# Design review: a minibinder against CitG

The target was triphosphoribosyl-dephospho-CoA synthase CitG from Eubacteriales.

Target sequence: SRRIAELACRSLLYEVCTTPKPGLVDRRNSGSHKDMDCFTFMSSAASLWPYFQKCAQMGMETAQEPPKETFRRLRWAGKIAGYDMNQATNGVNTHKGALFSIGILCGALGRLPREKWKNVKVVLGECAAMTKGIVEHDFREVTEENAGTTGEKLYVKYGITGIRGQAEKGFPAVMEAGLPALERGLKKGLSLEQAGCATLLALMVSTVDTNLIGRSNRETQLQVTEEIKEILEKNPYPEEDMMEILDRAFISKNLSPGGSADLLAFTYFLYFLKEQ

Starting binder sequence: GEEQLRRFRRIRRYVRRFLRRLRRAKRRFYADLSDPEARREFAELLREFGQIADGIVTNKDLYRFFQANEEDRDAMDDFFGDLDEDLRLLRQQ

Backbone model:
């Protein structure tokens, strides 16, 4: 479980350090955020180490039980970790989505024999088994009148399932867009950072980023998706100057694709598992 | 066994008493957000709640004991559900 926790934290650190990322906190700037910087993210990642280790251990302890039992226990642990993260960052929400997604991955890895960790399909299948039915479970009784969170409001209004939908389907954005983009970039000779920047864009196109919608609206998110698609069609690995243009544009519009950044960290984690 | 079950029942009684204290402190805090003593008490009990919850979730058998009773499970889930908002309000002053 210590190795799993190490890779989880490494993934969060690699994500924040990947630069330039449009509208996001990175090594160059704080993007569209006024109350956090890369050091805030480092504090957050450090505070989450015990949580990721617990997720892996819970997976190990329940490997012979239904996957959903692992997930139920993880959810309590995730709420406690959210408290710890809140304290470590003085109330700044840095990794709430990653808490959920990376915690599930840690649990899935704990449930599986180490020989299976390089088999991405098996690992993501376990994540899906752990979270099967979570969209229906969490949103069953949510109405326009009682919706409180951004995710709940977007589900009621547009049917957007967000990270829950990704999880219960085995993170198809990561499997089909994120990891292929990262690996192809590396095979072309790009640095991990260069490949990671392009991977972020691929994830933005392949998902509906509820963090981005929350800072703007659905129409803007759709426009951004089409713009990114056009950029990637011309060059799937845009040069640094294009990435800097996107960053300035996102900042000017108060955009921050935090959901896609969380999936980039998830993608890095899978990559690290395959390379060990 | 029977000894473990007795221990779990004692823990459950302690947790139930603790949650009543926490709920009362929460109501006092929400009744007057500017009251520094109510704020301090709620913040401390909420921190203790996190420690208690961590102890339960870390022990697989104890966690299952709590999950088997709907009232105990729902009480814990209620406090988890409000946690983000509670922390936001505690920080405003």
């Amino acid at each position: 479980s210590r190795r799993i926790a190490e890779l989880a934290c490494r993934s969060l650190l690699y994500e924040v350090c990947t630069t330039p990322k449009p509208g996001l906190v990175d090594r160059r700037n704080s993007g569209s955020h006024k109350d956090m910087d890369c050091f805030t993210f480092m504090s957050s990642a450090a505070s989450l180490w015990p949580y990721f280790q617990k997720c892996a251990q819970m997976g190990m302890e329940t490997a012979q039980e239904p996957p959903k039992e692992t997930f139920r226990r993880l959810r309590w642990a995730g709420k406690i970790a959210g408290y710890d993260m809140n304290q470590a960052t003085n109330g700044v929400n840095t990794h709430k989505g990653a808490l959920f997604s990376i915690g599930i991955l840690c649990g899935a890895l704990g449930r599986l024999p180490r020989e299976k960790w390089k088999n991405v399909k098996v690992v993501l299948g376990e994540c899906a088994a752990m979270t099967k039915g979570i969209v229906e479970h969490d949103f069953r009784e949510v109405t326009e009148e009682n919706a409180g969170t951004t995710g709940e409001k977007l589900y009621v209004k547009y049917g957007i399932t967000g990270i829950r939908g990704q999880a219960e389907k085995g993170f198809p954005a990561v499997m089909e867009a994120g990891l292929p983009a990262l690996e192809r970039g590396l095979k072309k000779g790009l640095s991990l950072e260069q490949a990671g920047c392009a991977t972020l864009l691929a994830l933005m196109v392949s998902t509906v980023d509820t963090n981005l919608i929350g800072r703007s609206n659905r129409e803007t998110q759709l426009q951004v998706t089409e713009e990114i698609k056009e950029i990637l069609e011309k060059n799937p690995y845009p040069e640094e100057d294009m990435m800097e243009i996107l960053d300035r544009a996102f900042i000017s519009k108060n955009l921050s694709p935090g959901g896609s950044a969380d999936l980039l960290a998830f993608t890095y984690f899978l990559y690290f598992l395959k390379e060990q | 066994g029977e000894e473990q079950l007795r221990r779990f029942r004692r823990i459950r009684r302690y947790v139930r008493r603790f949650l009543r204290r926490l709920r009362r402190a929460k109501r006092r805090f929400y009744a007057d957000l500017s009251d520094p003593e109510a704020r301090r008490e709620f913040a401390e009990l909420l921190r203790e709640f996190g420690q208690i919850a961590d102890g339960i979730v870390t022990n697989k058998d104890l966690y299952r004991f709590f999950q088997a009773n709907e009232e105990d499970r729902d009480a814990m889930d209620d406090f988890f559900g409000d946690l983000d908002e509670d922390l936001r309000l505690l920080r405003q002053q």

All structures were generated by modelling, and every effect on binding was predicted from them rather than measured.

## Helices 2 and 4 around the target's W76

Assuming the binder acquired E70P, the complex was predicted to be about as stable as before. Position 70, in the binder's helix 4, made no consistent contact with the target as either glutamate or proline. Proline often disrupts helices but appeared to be tolerated here. The starting design remained the reference.

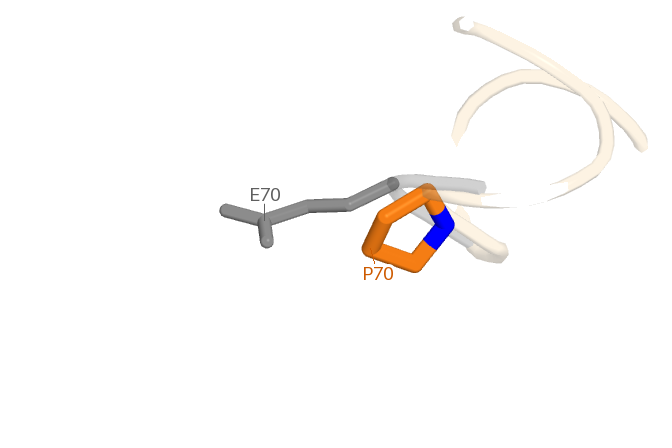
The E70P site, with no target residue near enough to draw; close-ups show the old side chain in gray, the new one in orange and target residues in blue. Only one of the repeated predictions is pictured each time, with dashes for its possible hydrogen bonds; the description keeps to bonds found in a majority of the models.

With V57W adopted, the target was expected to be held far more weakly. The binder's V57, in helix 2, had nestled against the target's M58, R73 and W76, and its backbone had hydrogen-bonded to that same R73. The tryptophan candidate could not be placed reliably on the target, which suggested that the site had too little room for an indole ring. Valine was kept.

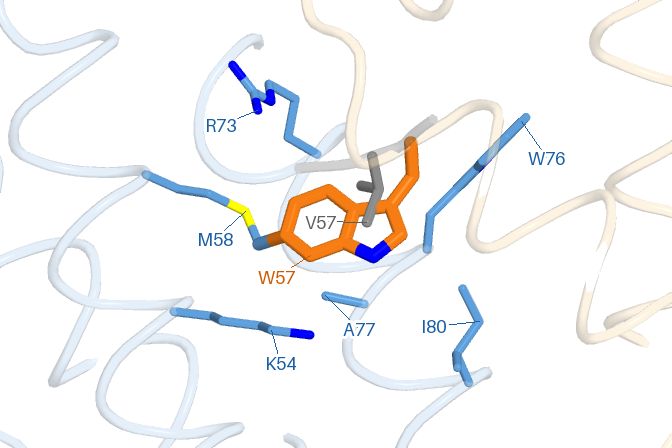
V57W among the target's M58, R73 and W76.

For V57E, the predicted binding outlook was strongly negative. Again no dependable model of the complex emerged. Although the target's R73 offered a nearby positive charge, glutamate probably paid heavily for bringing a carboxylate against the target's M58 and W76. Together, the two substitutions pointed to a compact, nonpolar side chain at position 57, and the reference was unchanged.

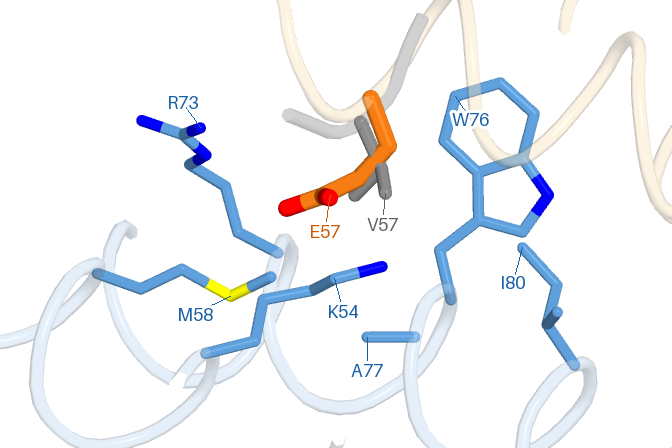
V57E beside the target's M58, R73 and W76.

In the computational screen, F80R was predicted to weaken binding greatly. The binder's F80, in helix 4, had rested on the target's W76, K79 and I80, whereas the arginine candidate had no convincing bound arrangement. A likely reason was that it put a positive charge on a largely nonpolar patch, next to a lysine. It was discarded.

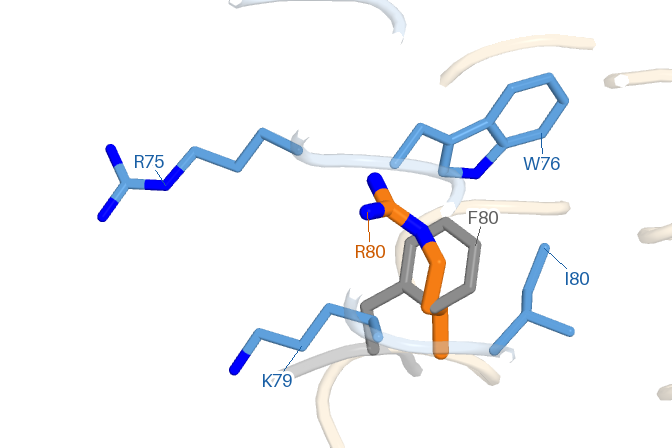
F80R facing the target's W76, K79 and I80.

The binder was next changed by Y30R, F80L and R91H together, and the predicted result was enhanced binding. Position 30, in helix 1, had no lasting target contact before or after. Leucine at 80 stayed against the target's W76 and K79 but no longer reached its I80. Histidine at 91, near the end of helix 4, preserved the arginine's hydrogen bond to the target's N86 and its packing on N90 and G91. These contacts did not explain the gain, and no single substitution could be credited. All three entered the new reference.

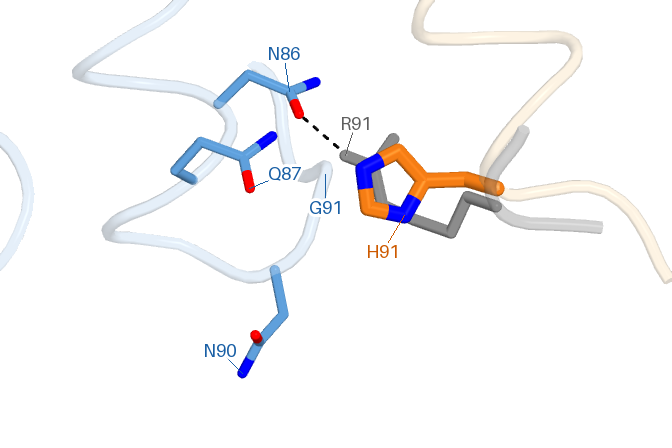
R91H beside the target's N86, N90 and G91.

Looking at R73Y in the binder, the computed verdict was favorable. The helix 4 arginine had made no regular contact with the target, but tyrosine both packed against and hydrogen-bonded to the target's R72 and W76. Elsewhere, the binder's Q67 gained a hydrogen bond to the target's E69 and contact with its R72, while the binder's I56 lost its packing on W76. An aromatic ring with a polar hydroxyl plausibly suited this arginine and tryptophan pair better than another positive charge had. This candidate became the reference.

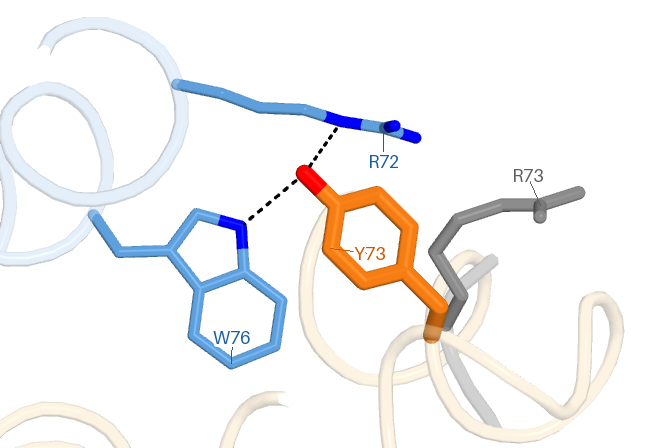
The binder's R73Y substitution next to the target's R72 and W76.

Assuming the addition of G81A, the modelled complex was roughly as stable as the reference. The helix 4 glycine had only grazed the target's K79, and alanine made no persistent contact. A salt bridge appeared elsewhere, between the binder's R64 and the target's E69. Neither that nor alanine's general preference for helices brought a clear benefit, so glycine stayed.

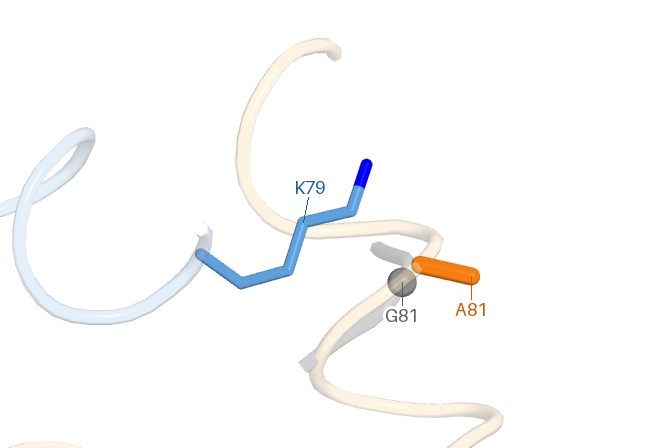
G81A near the target's K79.

Were I56Y, T58I and L80Y adopted together, the predicted hold on the target would be much weaker. In the reference, the binder's I56 had brushed the target's W76, its T58 had made a backbone hydrogen bond to the target's R73, and its L80 had lain against the target's W76 and K79. The candidate yielded no trustworthy complex. Two tyrosines might have crowded W76, but the earlier phenylalanine showed that position 80 could accommodate a ring, and the cause remained unresolved. None of the three was retained.

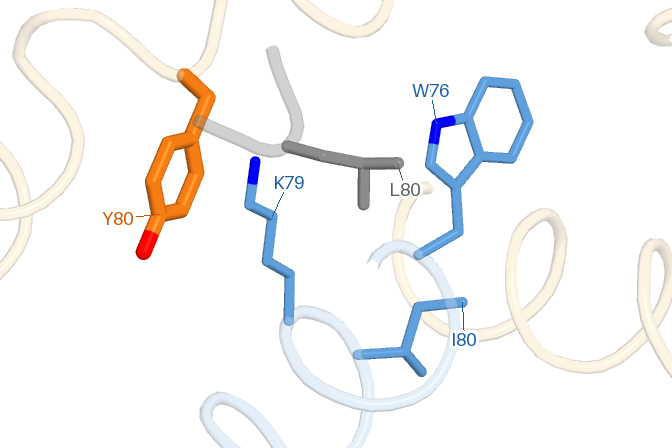
L80Y, overlaid on the earlier design's pose, with the target's W76, K79 and I80.

## Charged contacts of helices 2 and 3

For R64K, the predicted binding outlook was neutral. The binder's R64, in helix 3, had formed a salt bridge with the target's E65, and lysine paired with both E65 and E69. Either positive side chain seemed to serve this acidic patch, with no evident advantage from the second pairing. The reference kept arginine.

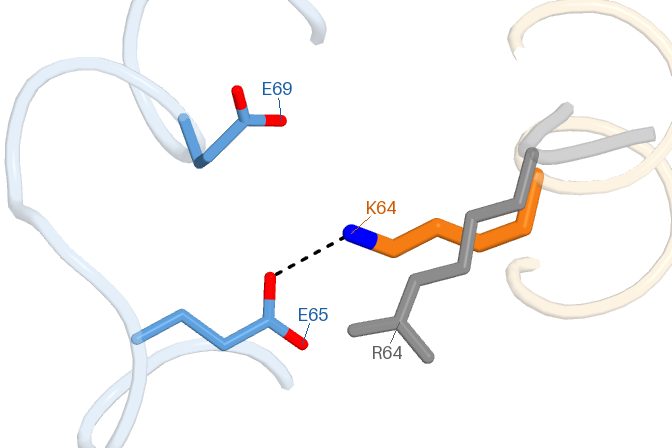
R64K with the target's E65 and E69.

The screen predicted that D54N would leave binding essentially unchanged. The binder's D54, in helix 2, had formed a salt bridge with the target's K54 and leaned on its I80. Asparagine kept the packing and replaced the salt bridge with a hydrogen bond. A neutral polar group of the same size was apparently sufficient, though aspartate stayed in the reference.

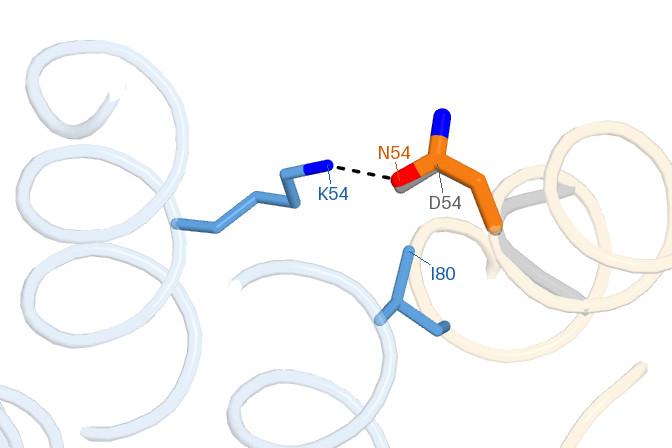
The binder's D54N substitution beside the target's K54 and I80.

Changing the binder by A43V, D54S and K60E brought a severe predicted impairment, with no credible placement on the target. A43, in helix 2, had made no sustained target contact, while D54 had engaged the target's K54 and I80. The binder's K60, in helix 3, had formed a salt bridge with the target's E65, hydrogen-bonded to the backbone of its E61 and packed against its R73. Charge reversal beside two glutamates was a plausible cause, but serine's shorter reach or the added valine could also have contributed. The reference stood.

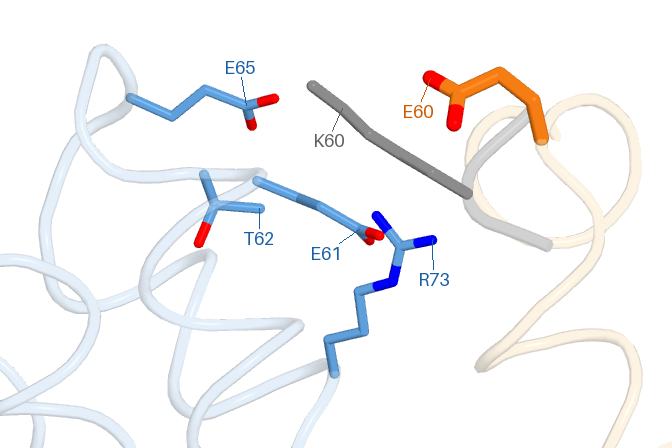
K60E among the target's E61, T62, E65 and R73.

## Helix 2 and its junction with helix 3

Looking at G50I, the predicted effect on binding was favorable. Glycine in the binder's helix 2 had made only glancing contact with the target's I80, whereas isoleucine packed on both I80 and Y83. The new side chain probably covered nonpolar surface that glycine had left open, and it may also have steadied the helix. This candidate became the reference.

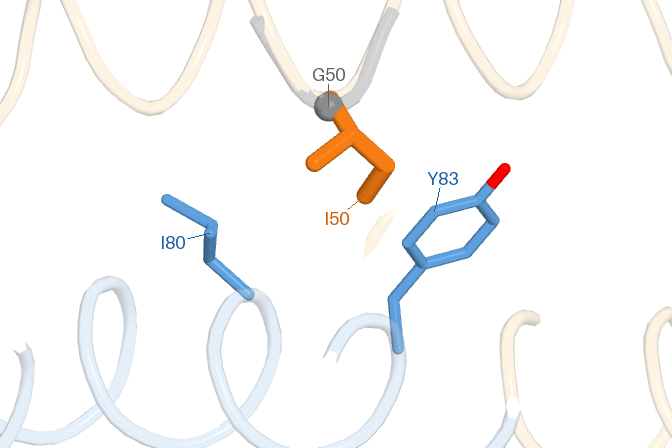
G50I against the target's I80 and Y83.

Assuming the binder acquired T58V, K60E and Q67N, the complex was expected to be less stable. Valine at 58 touched the target's K54, but the threonine's backbone hydrogen bond to the target's R73 was gone, as was the packing of the binder's V57 on that arginine. Glutamate at 60 still touched the target's E61 but lost the lysine's hydrogen bond and salt bridge, and its charge sat close to both E61 and E65. In helix 3, asparagine at 67 hydrogen-bonded to the target's R72 in place of E69. Repulsion was a reasonable explanation, since both candidates containing K60E fared poorly, but that substitution was never tested alone. The set was dropped.

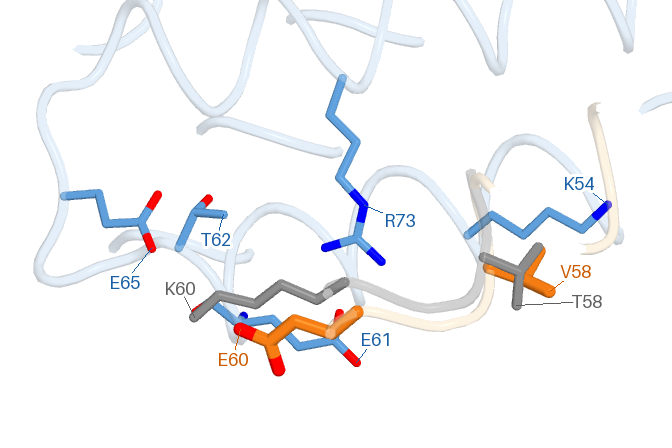
K60E and T58V with the target's K54, E61, E65 and R73.

With I50V adopted, the target was predicted to be held about equally tightly. Valine kept the contact with the target's Y83 but lost the one with its I80, while the binder's R47 gained packing on Y83. That may have compensated, or covering Y83 may have been enough. Isoleucine was retained.

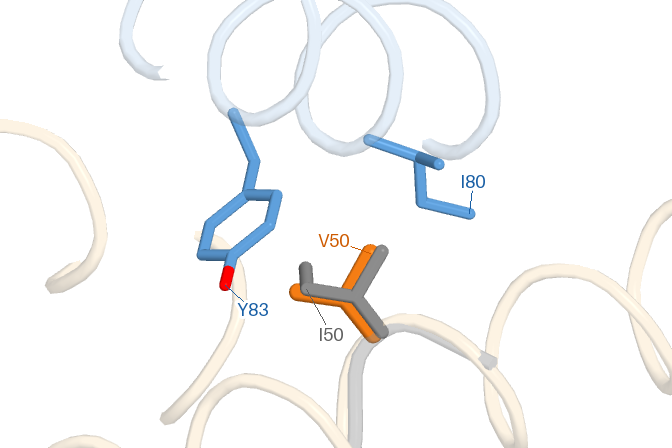
I50V beside the target's I80 and Y83.

## The resulting design and what the predictions favored

The best design overall carried Y30R, G50I, R73Y, F80L and R91H. Its predicted binding was far better than that of the starting design, and its interface was modelled with confidence.

Final binder sequence: GEEQLRRFRRIRRYVRRFLRRLRRAKRRFRADLSDPEARREFAELLREFIQIADGIVTNKDLYRFFQANEEDYDAMDDFLGDLDEDLRLLHQQ

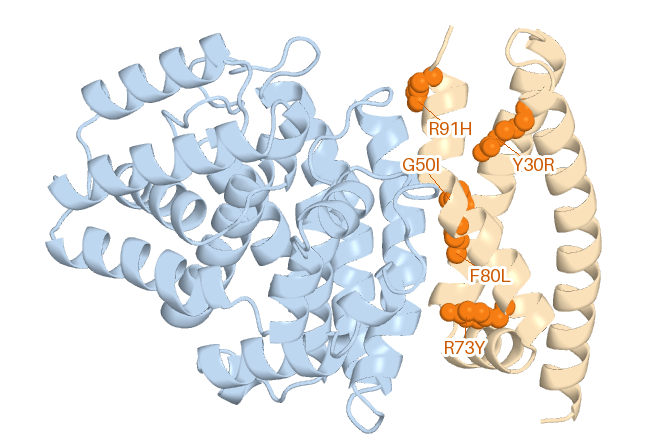
The whole final complex, with the target in pale blue, the binder in pale orange and side chains that differ from the start as orange spheres.

The predictions favored a binder that covered the target's W76, I80 and Y83 with well-fitted, mostly nonpolar side chains. On the binder, that meant a compact valine at 57, isoleucine or valine at 50, leucine or phenylalanine at 80, and tyrosine at 73 to engage the target's R72 and W76. The binder's Y63, M76 and D77 also met W76, and its L87 met Y83, although these positions were never varied.

Around this core, the models favored complementary polar groups. Binder position 54 accepted aspartate or asparagine opposite the target's K54, position 64 accepted arginine or lysine opposite its E65, and position 91 hydrogen-bonded to its N86 as either histidine or arginine. The binder's D84, also untested, paired with the target's K96.

The clearest things to avoid were a bulky ring or a negative charge at binder position 57 and arginine at 80. Glutamate at 60, facing the target's E61 and E65, also looked unfavorable, as did the combination of I56Y, T58I and L80Y. Since that evidence came only from grouped substitutions, the predictions supported keeping the binder's I56, T58 and K60 without establishing how much each contributed.